# Substitutions in a minibinder against a Gemella PTS EIIA type-2 domain-containing protein

The target is a PTS EIIA type-2 domain-containing protein from Gemella.

Target sequence: MLEELFSEESIYLEVEGSDFSEVLENVAKELDVKGYINEGYVESVLEREKVFPTGLEFPKYCIAIPHTDSKFIKKDAISVVKPKNKVFFRDMATNSKDLEVSVFLLLLISKNENQVKVLSSVIRNFADEDFYNNILQSNDKKQILNIIKNKEI

Starting binder sequence: NRFPLLSNPRVKEAIEEFREMRKEFDDFLSKEALVLFISYIFDDPDDVYEALEFLYDQGFLSFLPR

Predicted starting complex, target first:
Amino acid sequence: MLEELFSEESIYLEVEGSDFSEVLENVAKELDVKGYINEGYVESVLEREKVFPTGLEFPKYCIAIPHTDSKFIKKDAISVVKPKNKVFFRDMATNSKDLEVSVFLLLLISKNENQVKVLSSVIRNFADEDFYNNILQSNDKKQILNIIKNKEI
Amino acid sequence: NRFPLLSNPRVKEAIEEFREMRKEFDDFLSKEALVLFISYIFDDPDDVYEALEFLYDQGFLSFLPR
Repeated sequence: MLEELFSEESIYLEVEGSDFSEVLENVAKELDVKGYINEGYVESVLEREKVFPTGLEFPKYCIAIPHTDSKFIKKDAISVVKPKNKVFFRDMATNSKDLEVSVFLLLLISKNENQVKVLSSVIRNFADEDFYNNILQSNDKKQILNIIKNKEI
Repeated sequence: NRFPLLSNPRVKEAIEEFREMRKEFDDFLSKEALVLFISYIFDDPDDVYEALEFLYDQGFLSFLPR
């Protein structure tokens, strides 16, 4: 179930870092301690992002969905990350432009036969501008989790 | 290897979900979603490239990451 992939321990707010790489490193330290990822996760995500950018463009805002090889994942989750400063991702469609991202999702999935439906649900939820804005404007992990869990798909 | 891709149940599911999304969302967003589905299905980057090129050749995509 989509909601079971989200938890307070995988929501990160005001994350320090001047770019995606630094923000990811800071989140990954916590994910590692909590048992979500294997050694090499950060490097693998960064390399994969260069080849397959994950900037996703909606009409009025952008998100990103960085992910990597399932071998780097110990425990399934979707991590919501709000960096302190906006970070840039290349667009996934053409790798032709920089997208300014205020919220991105780390997909931590080792094996899942329903991957497409999970991703489709995430995209559908974030296509709702009110849902996105509610998450963007919240400074409370519990509030963000409730927004996600109360969203109708 | 087009046959393995056509028989892959996850690729079939990605195409089905893309078609459903096109009913609700504009063409560009739906194609972005399809790229995401494919890039997530395969761990091996070579398999992702092969699948995206196949979908482009079949007309499901009008763009490829470069």

All structures and binding outcomes here are computed predictions, not measurements.

## Histidine in place of Phe42, aspartate in place of Leu52

Problem: Compare the variant carrying these binder substitutions with the reference, the best design so far (here the starting binder). Which is predicted to bind more tightly?

Solution: The reference, by far. Its loop residue Phe42 makes a backbone hydrogen bond to target Arg48, while Leu52, in helix 4, only grazes target Phe52. The variant has no reliable pose, so contacts cannot explain the loss.

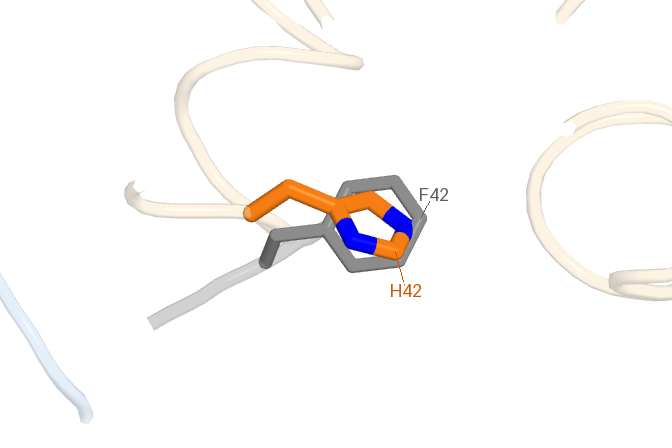
Histidine in place of Phe42, old side chain gray and new orange; target residues, blue elsewhere, are too distant to draw. Each close-up shows one of several predicted models, with close polar atoms joined by dashes; a bond that most other predictions lack is treated as absent in the text.

## Arginine in place of Glu17, alanine in place of Leu36

Problem: Would these substitutions help or hurt predicted binding?

Solution: Hurt, badly, leaving no dependable pose. Glu17, in helix 2, forms a salt bridge with target Arg124, which arginine would probably repel. Leu36, in helix 3, rests against target Ile65, Met92, Leu119 and Ile123, a hydrophobic patch that alanine may be too small to cover.

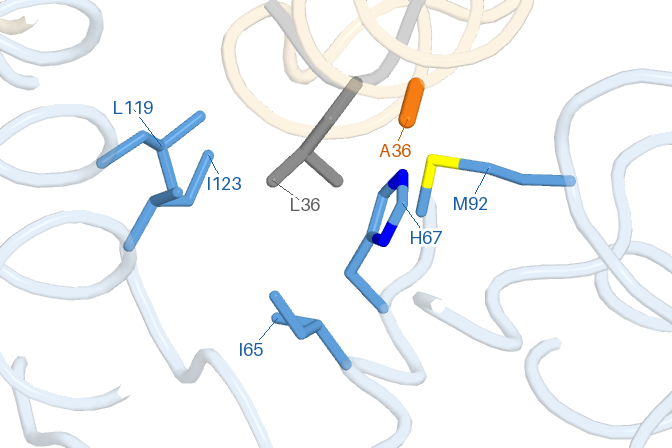
Alanine in place of Leu36, overlaid on the reference pose, with target Ile65, Met92, Leu119 and Ile123.

## Phenylalanine in place of Glu32, lysine in place of Phe37

Problem: Is this pair deleterious to modelled binding?

Solution: Yes, severely, and the pose becomes uncertain. In helix 3, Glu32 hydrogen-bonds to the backbone of target Glu57, and Phe37 lies against target Val116, Leu119 and Ser120. The variant plausibly forfeits that bond and puts a charge on a largely nonpolar surface.

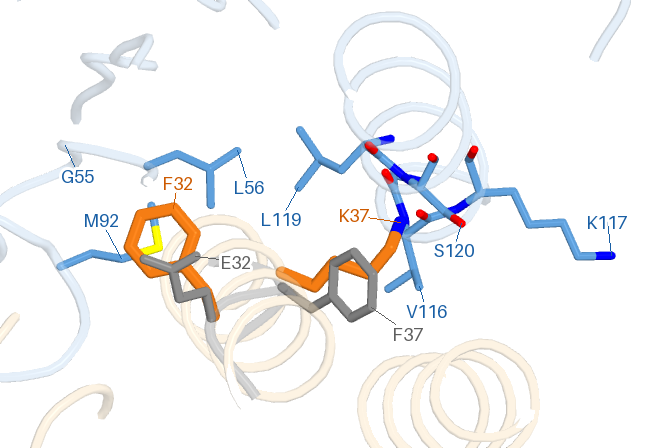
Phenylalanine in place of Glu32 and lysine in place of Phe37, overlaid on the reference pose, with target Leu56, Met92, Val116 and Leu119.

## Lysine in place of Glu24, isoleucine in place of Pro65

Problem: Are these substitutions tolerated without loss of predicted affinity?

Solution: No, much is lost, and no convincing pose emerges. Lysine reverses the charge of Glu24, a helix 2 salt-bridge partner of target Arg124. Pro65 only brushes the target's Met92 to Asn95 loop, though it may shape its own loop.

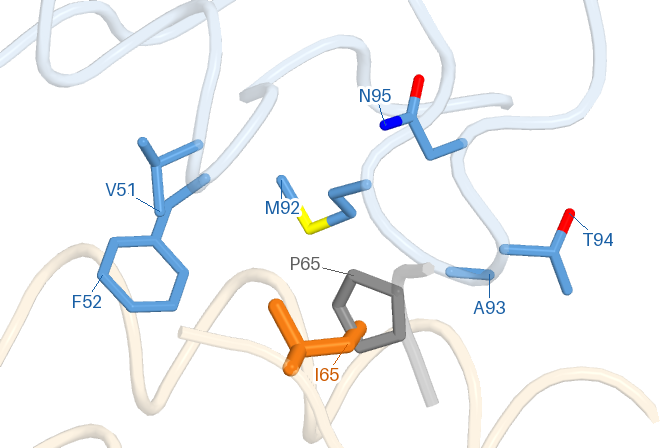
Isoleucine in place of Pro65, overlaid on the reference pose, near target Met92, Ala93, Thr94 and Asn95.

## Isoleucine in place of Leu29, tyrosine in place of Asp43

Problem: Which is expected to bind more tightly, this variant or the reference?

Solution: The reference. In helix 3, Ile29 keeps leucine's contact with target Phe58 but loses Leu56. In the following loop, Tyr43 retains the backbone bond to target Arg48 but drops aspartate's hydrogen bonds to Ser70. The binder's Glu32 also loses its bond to target Glu57. These losses may add up.

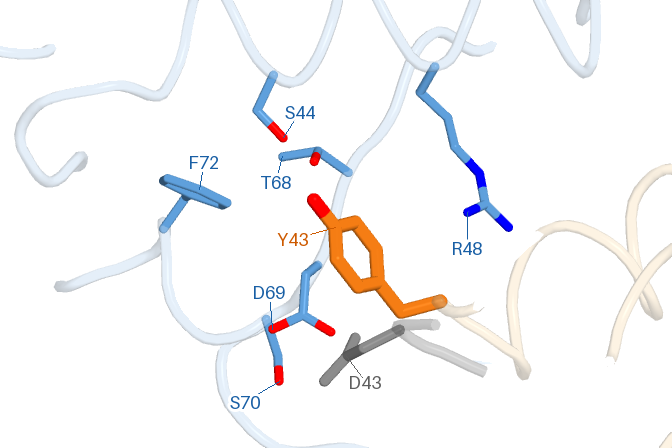
Tyrosine in place of Asp43, with target Arg48, Asp69 and Ser70.

## Methionine in place of Glu24, valine in place of Ser39

Problem: Does this pair help or hurt the modelled interaction?

Solution: It hurts greatly. Met24 touches target Arg124 but cannot form a salt bridge. Val39, in helix 3, trades serine's hydrogen bond to target His67 for packing against target Phe52. Two polar interactions thus give way to nonpolar ones, and this variant alone cannot show which matters.

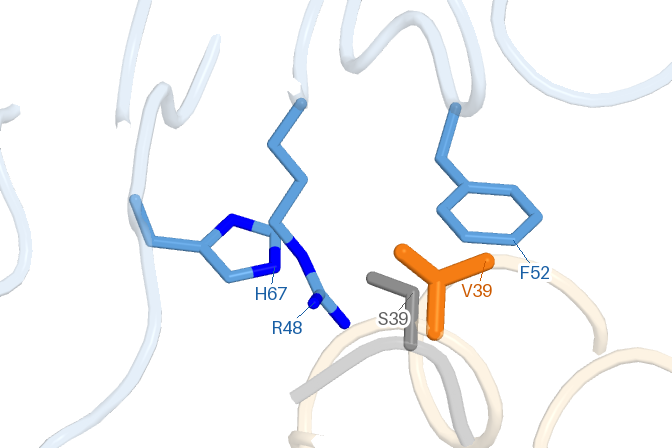
Valine in place of Ser39, with target Arg48, Phe52 and His67.

## Valine in place of Glu13, aspartate in place of Glu17

Problem: Are these substitutions predicted to be deleterious?

Solution: Yes, strongly, with no trustworthy pose. Both helix 2 glutamates lean on target Val116, and Glu17 also bonds to target Ser120 and Arg124. Aspartate keeps the charge but may lack the reach, and valine is a poorer helix former.

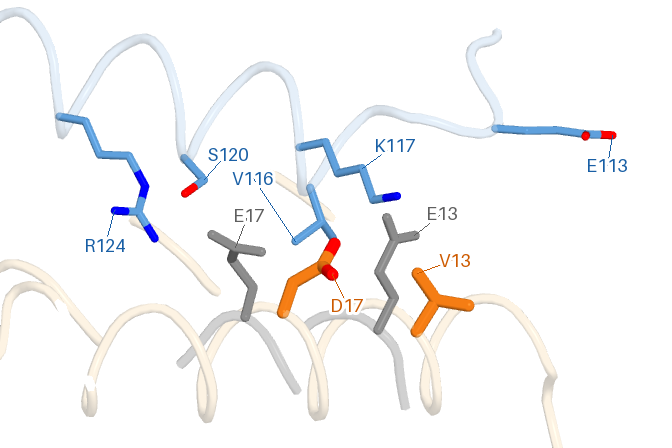
Valine in place of Glu13 and aspartate in place of Glu17, overlaid on the reference pose, with target Val116, Ser120 and Arg124.

## Aspartate in place of Glu24, valine in place of Leu52

Problem: Does predicted affinity survive these conservative substitutions?

Solution: No, it falls sharply. The binder adopts a different pose, with Val52 against target Val116 and Asp24 making no consistent contact. Even with the charge preserved, the salt bridge to target Arg124 disappears, perhaps because aspartate is shorter.

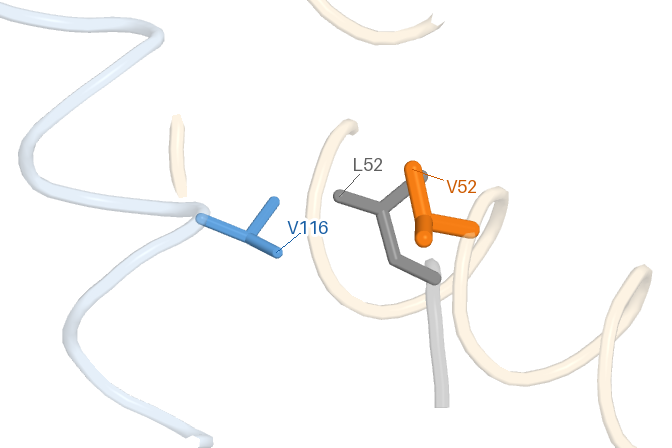
Valine in place of Leu52, with the old binder overlaid on the new pose, beside target Val116.

## Lysine in place of Phe28, tyrosine in place of Leu52

Problem: Does the prediction give tighter binding to this variant or the reference?

Solution: The reference, by a wide margin. Phe28, in helix 3, touches target Ala93, whereas neither new residue holds a steady contact. The pose shifts, and the binder's Glu13, Leu29 and Glu32 each lose a packing partner. Leu52 may support the binder's fold, since it contributes so little directly.

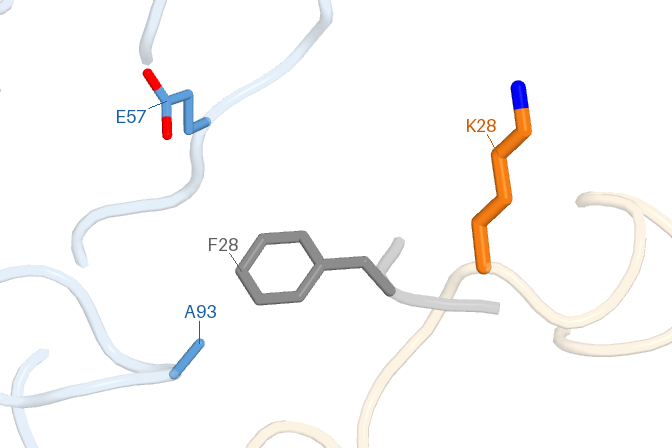
Lysine in place of Phe28, with target Glu57 and Ala93.

## Glutamate in place of Leu36, lysine in place of Leu52

Problem: Would these substitutions help or hurt computed binding?

Solution: Hurt, heavily; the binder cannot be placed reliably. Glu36 would bring a charge to the hydrophobic patch around target Met92 and Leu119, which is probably costly. Lys52 could be equally responsible.

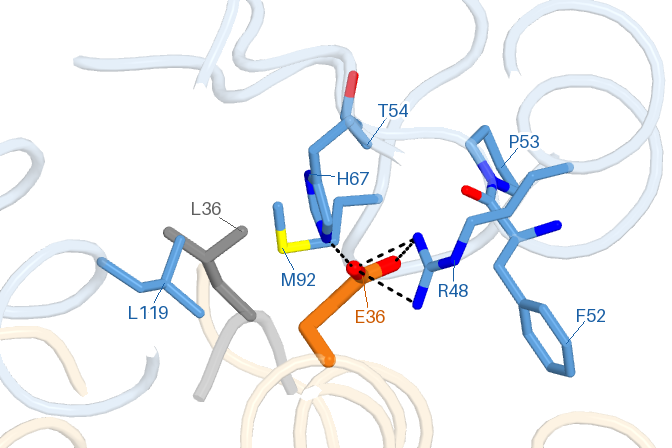
Glutamate in place of Leu36, with target His67, Met92 and Leu119.

## Tyrosine in place of Phe25, asparagine in place of Asp43

Problem: Is this pair deleterious to predicted binding?

Solution: No, it is roughly neutral, and the reference stays. Tyr25, in a loop, preserves phenylalanine's packing on target Arg124 and Ala127. Asn43 loses the hydrogen bonds to target Ser70 but removes a negative charge beside target Asp69, so the effects may cancel.

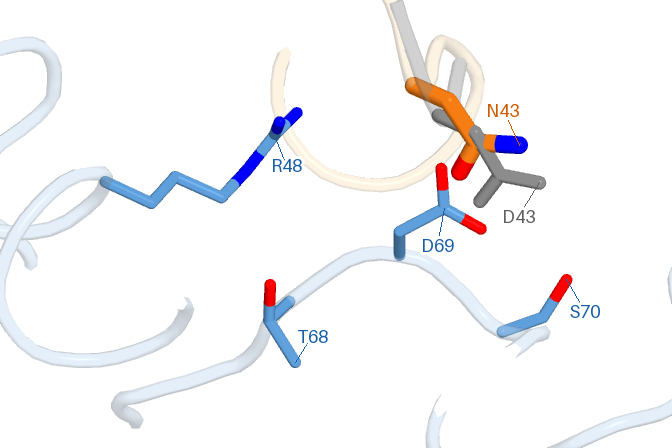
Asparagine in place of Asp43, with target Arg48, Asp69 and Ser70.

## Serine in place of Phe28, valine in place of Ser39

Problem: Are these substitutions tolerated without loss of modelled affinity?

Solution: Yes, it is about unchanged, and the reference is retained. Ser28 gives up target Ala93, and Val39 again exchanges the bond to target His67 for contact with target Phe52. Valine's acceptability here suggests that methionine in place of Glu24 caused the earlier loss. The ring of Phe28 also looks dispensable.

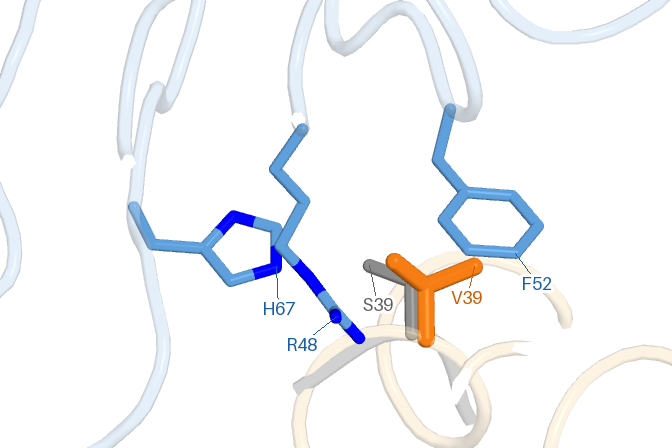
Valine in place of Ser39, beside target Arg48, Phe52 and His67.

## Asparagine in place of Tyr40, methionine in place of Leu64

Problem: Which has the higher predicted affinity, this variant or the reference?

Solution: The reference. Tyr40, in helix 3, packs against target His67, Leu107, Ile109, Gln115 and Leu119. Asn40 reaches only Leu119 and may be too polar for this pocket. Met64 also loses leucine's faint loop contact with target Ala93 and Thr94.

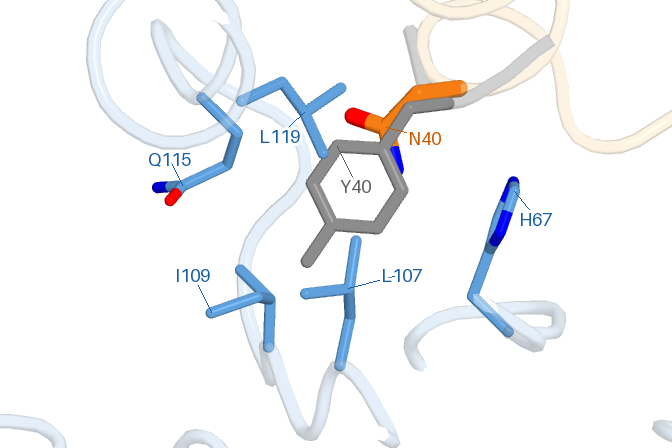
Asparagine in place of Tyr40, with target His67, Leu107, Ile109, Gln115 and Leu119.

## Glutamate in place of Asp43, histidine in place of Leu64

Problem: Is this pair expected to help or hurt binding?

Solution: Hurt. Glu43 reproduces aspartate's contacts, including the like charge near target Asp69, while His64 has no lasting contact. Elsewhere, the binder's Leu29 loses target Phe58 and its Glu32 loses target Leu56. The local contacts do not clearly explain the decline.

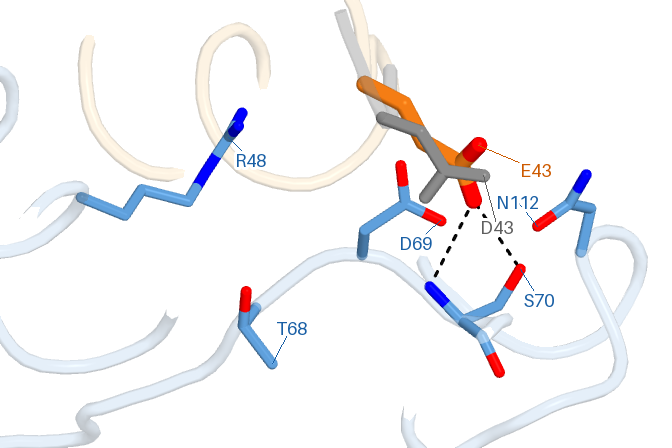
Glutamate in place of Asp43, with target Arg48, Asp69 and Ser70.

## Glutamine in place of Glu32, valine in place of Tyr40

Problem: Are these substitutions deleterious to predicted binding?

Solution: No, they are advantageous, and this variant becomes the reference. Gln32 keeps glutamate's packing and its bond to the backbone of target Glu57 while removing the like charge. Val40 retains all of tyrosine's partners except target Ile109, and the binder's Leu29 gains target Ile123. Reduced repulsion and a compact hydrophobic fit are both plausible causes, though neither is tested alone.

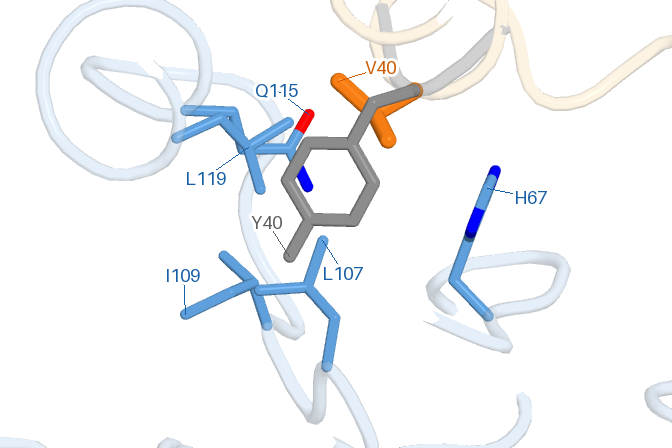
Valine in place of Tyr40, with target His67, Leu107, Ile109, Gln115 and Leu119.

## Threonine in place of Ser39, arginine in place of Tyr49

Problem: Added to the reference carrying Gln32 and Val40, is this pair tolerated without loss of predicted affinity?

Solution: Yes, it even improves, and both substitutions are kept. Thr39 preserves serine's bonds to target Arg48 and His67, adds a backbone bond to His67 and packs on target Phe52. It seems to combine serine's hydroxyl with valine's shape. Arg49, in helix 4, touches target Phe52 as tyrosine does and may share the credit.

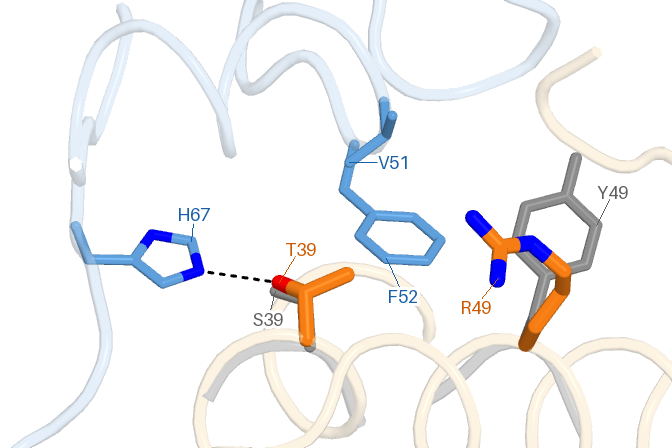
Threonine in place of Ser39 and arginine in place of Tyr49, with target Val51, Phe52 and His67.

## What the target wants from a binder

The best design carries Gln32, Thr39, Val40 and Arg49. It has a confidently modelled interface and is predicted to bind far better than the starting binder.

Final binder sequence: NRFPLLSNPRVKEAIEEFREMRKEFDDFLSKQALVLFITVIFDDPDDVREALEFLYDQGFLSFLPR

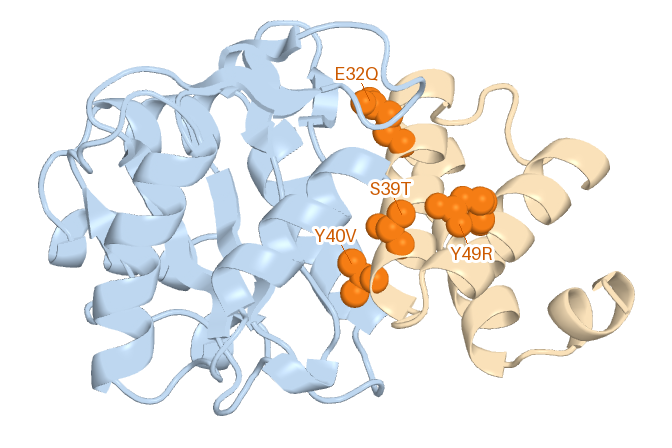
The final complex, target pale blue and binder pale orange, with substituted side chains as orange spheres.

Because every variant changes two residues, preferences at single positions are inferences. The predictions favor a hydrophobic center on binder helix 3: Leu36 and Phe37 against target Ile65, Met92, Val116, Leu119 and Ile123, and a nonpolar residue such as Val40 near target Leu107.

Around that center, they favor full-length glutamates at binder positions 17 and 24 for target Arg124, neutral glutamine at 32 beside target Glu57, and threonine at 39 between target His67 and Phe52. The backbone of binder residues 39, 42 and 43 holds target Arg48, with aspartate or asparagine acceptable at 43. Arginine is accommodated at 49, against target Phe52.

They disfavor charge at binder positions 36 and 37, a shrunken side chain at 36, asparagine at 40, and shortening or reversing the glutamates facing target Arg124. Leu52 and Leu64 are also best kept: despite their light initial contact with the target, every variant replacing either is predicted to bind less well.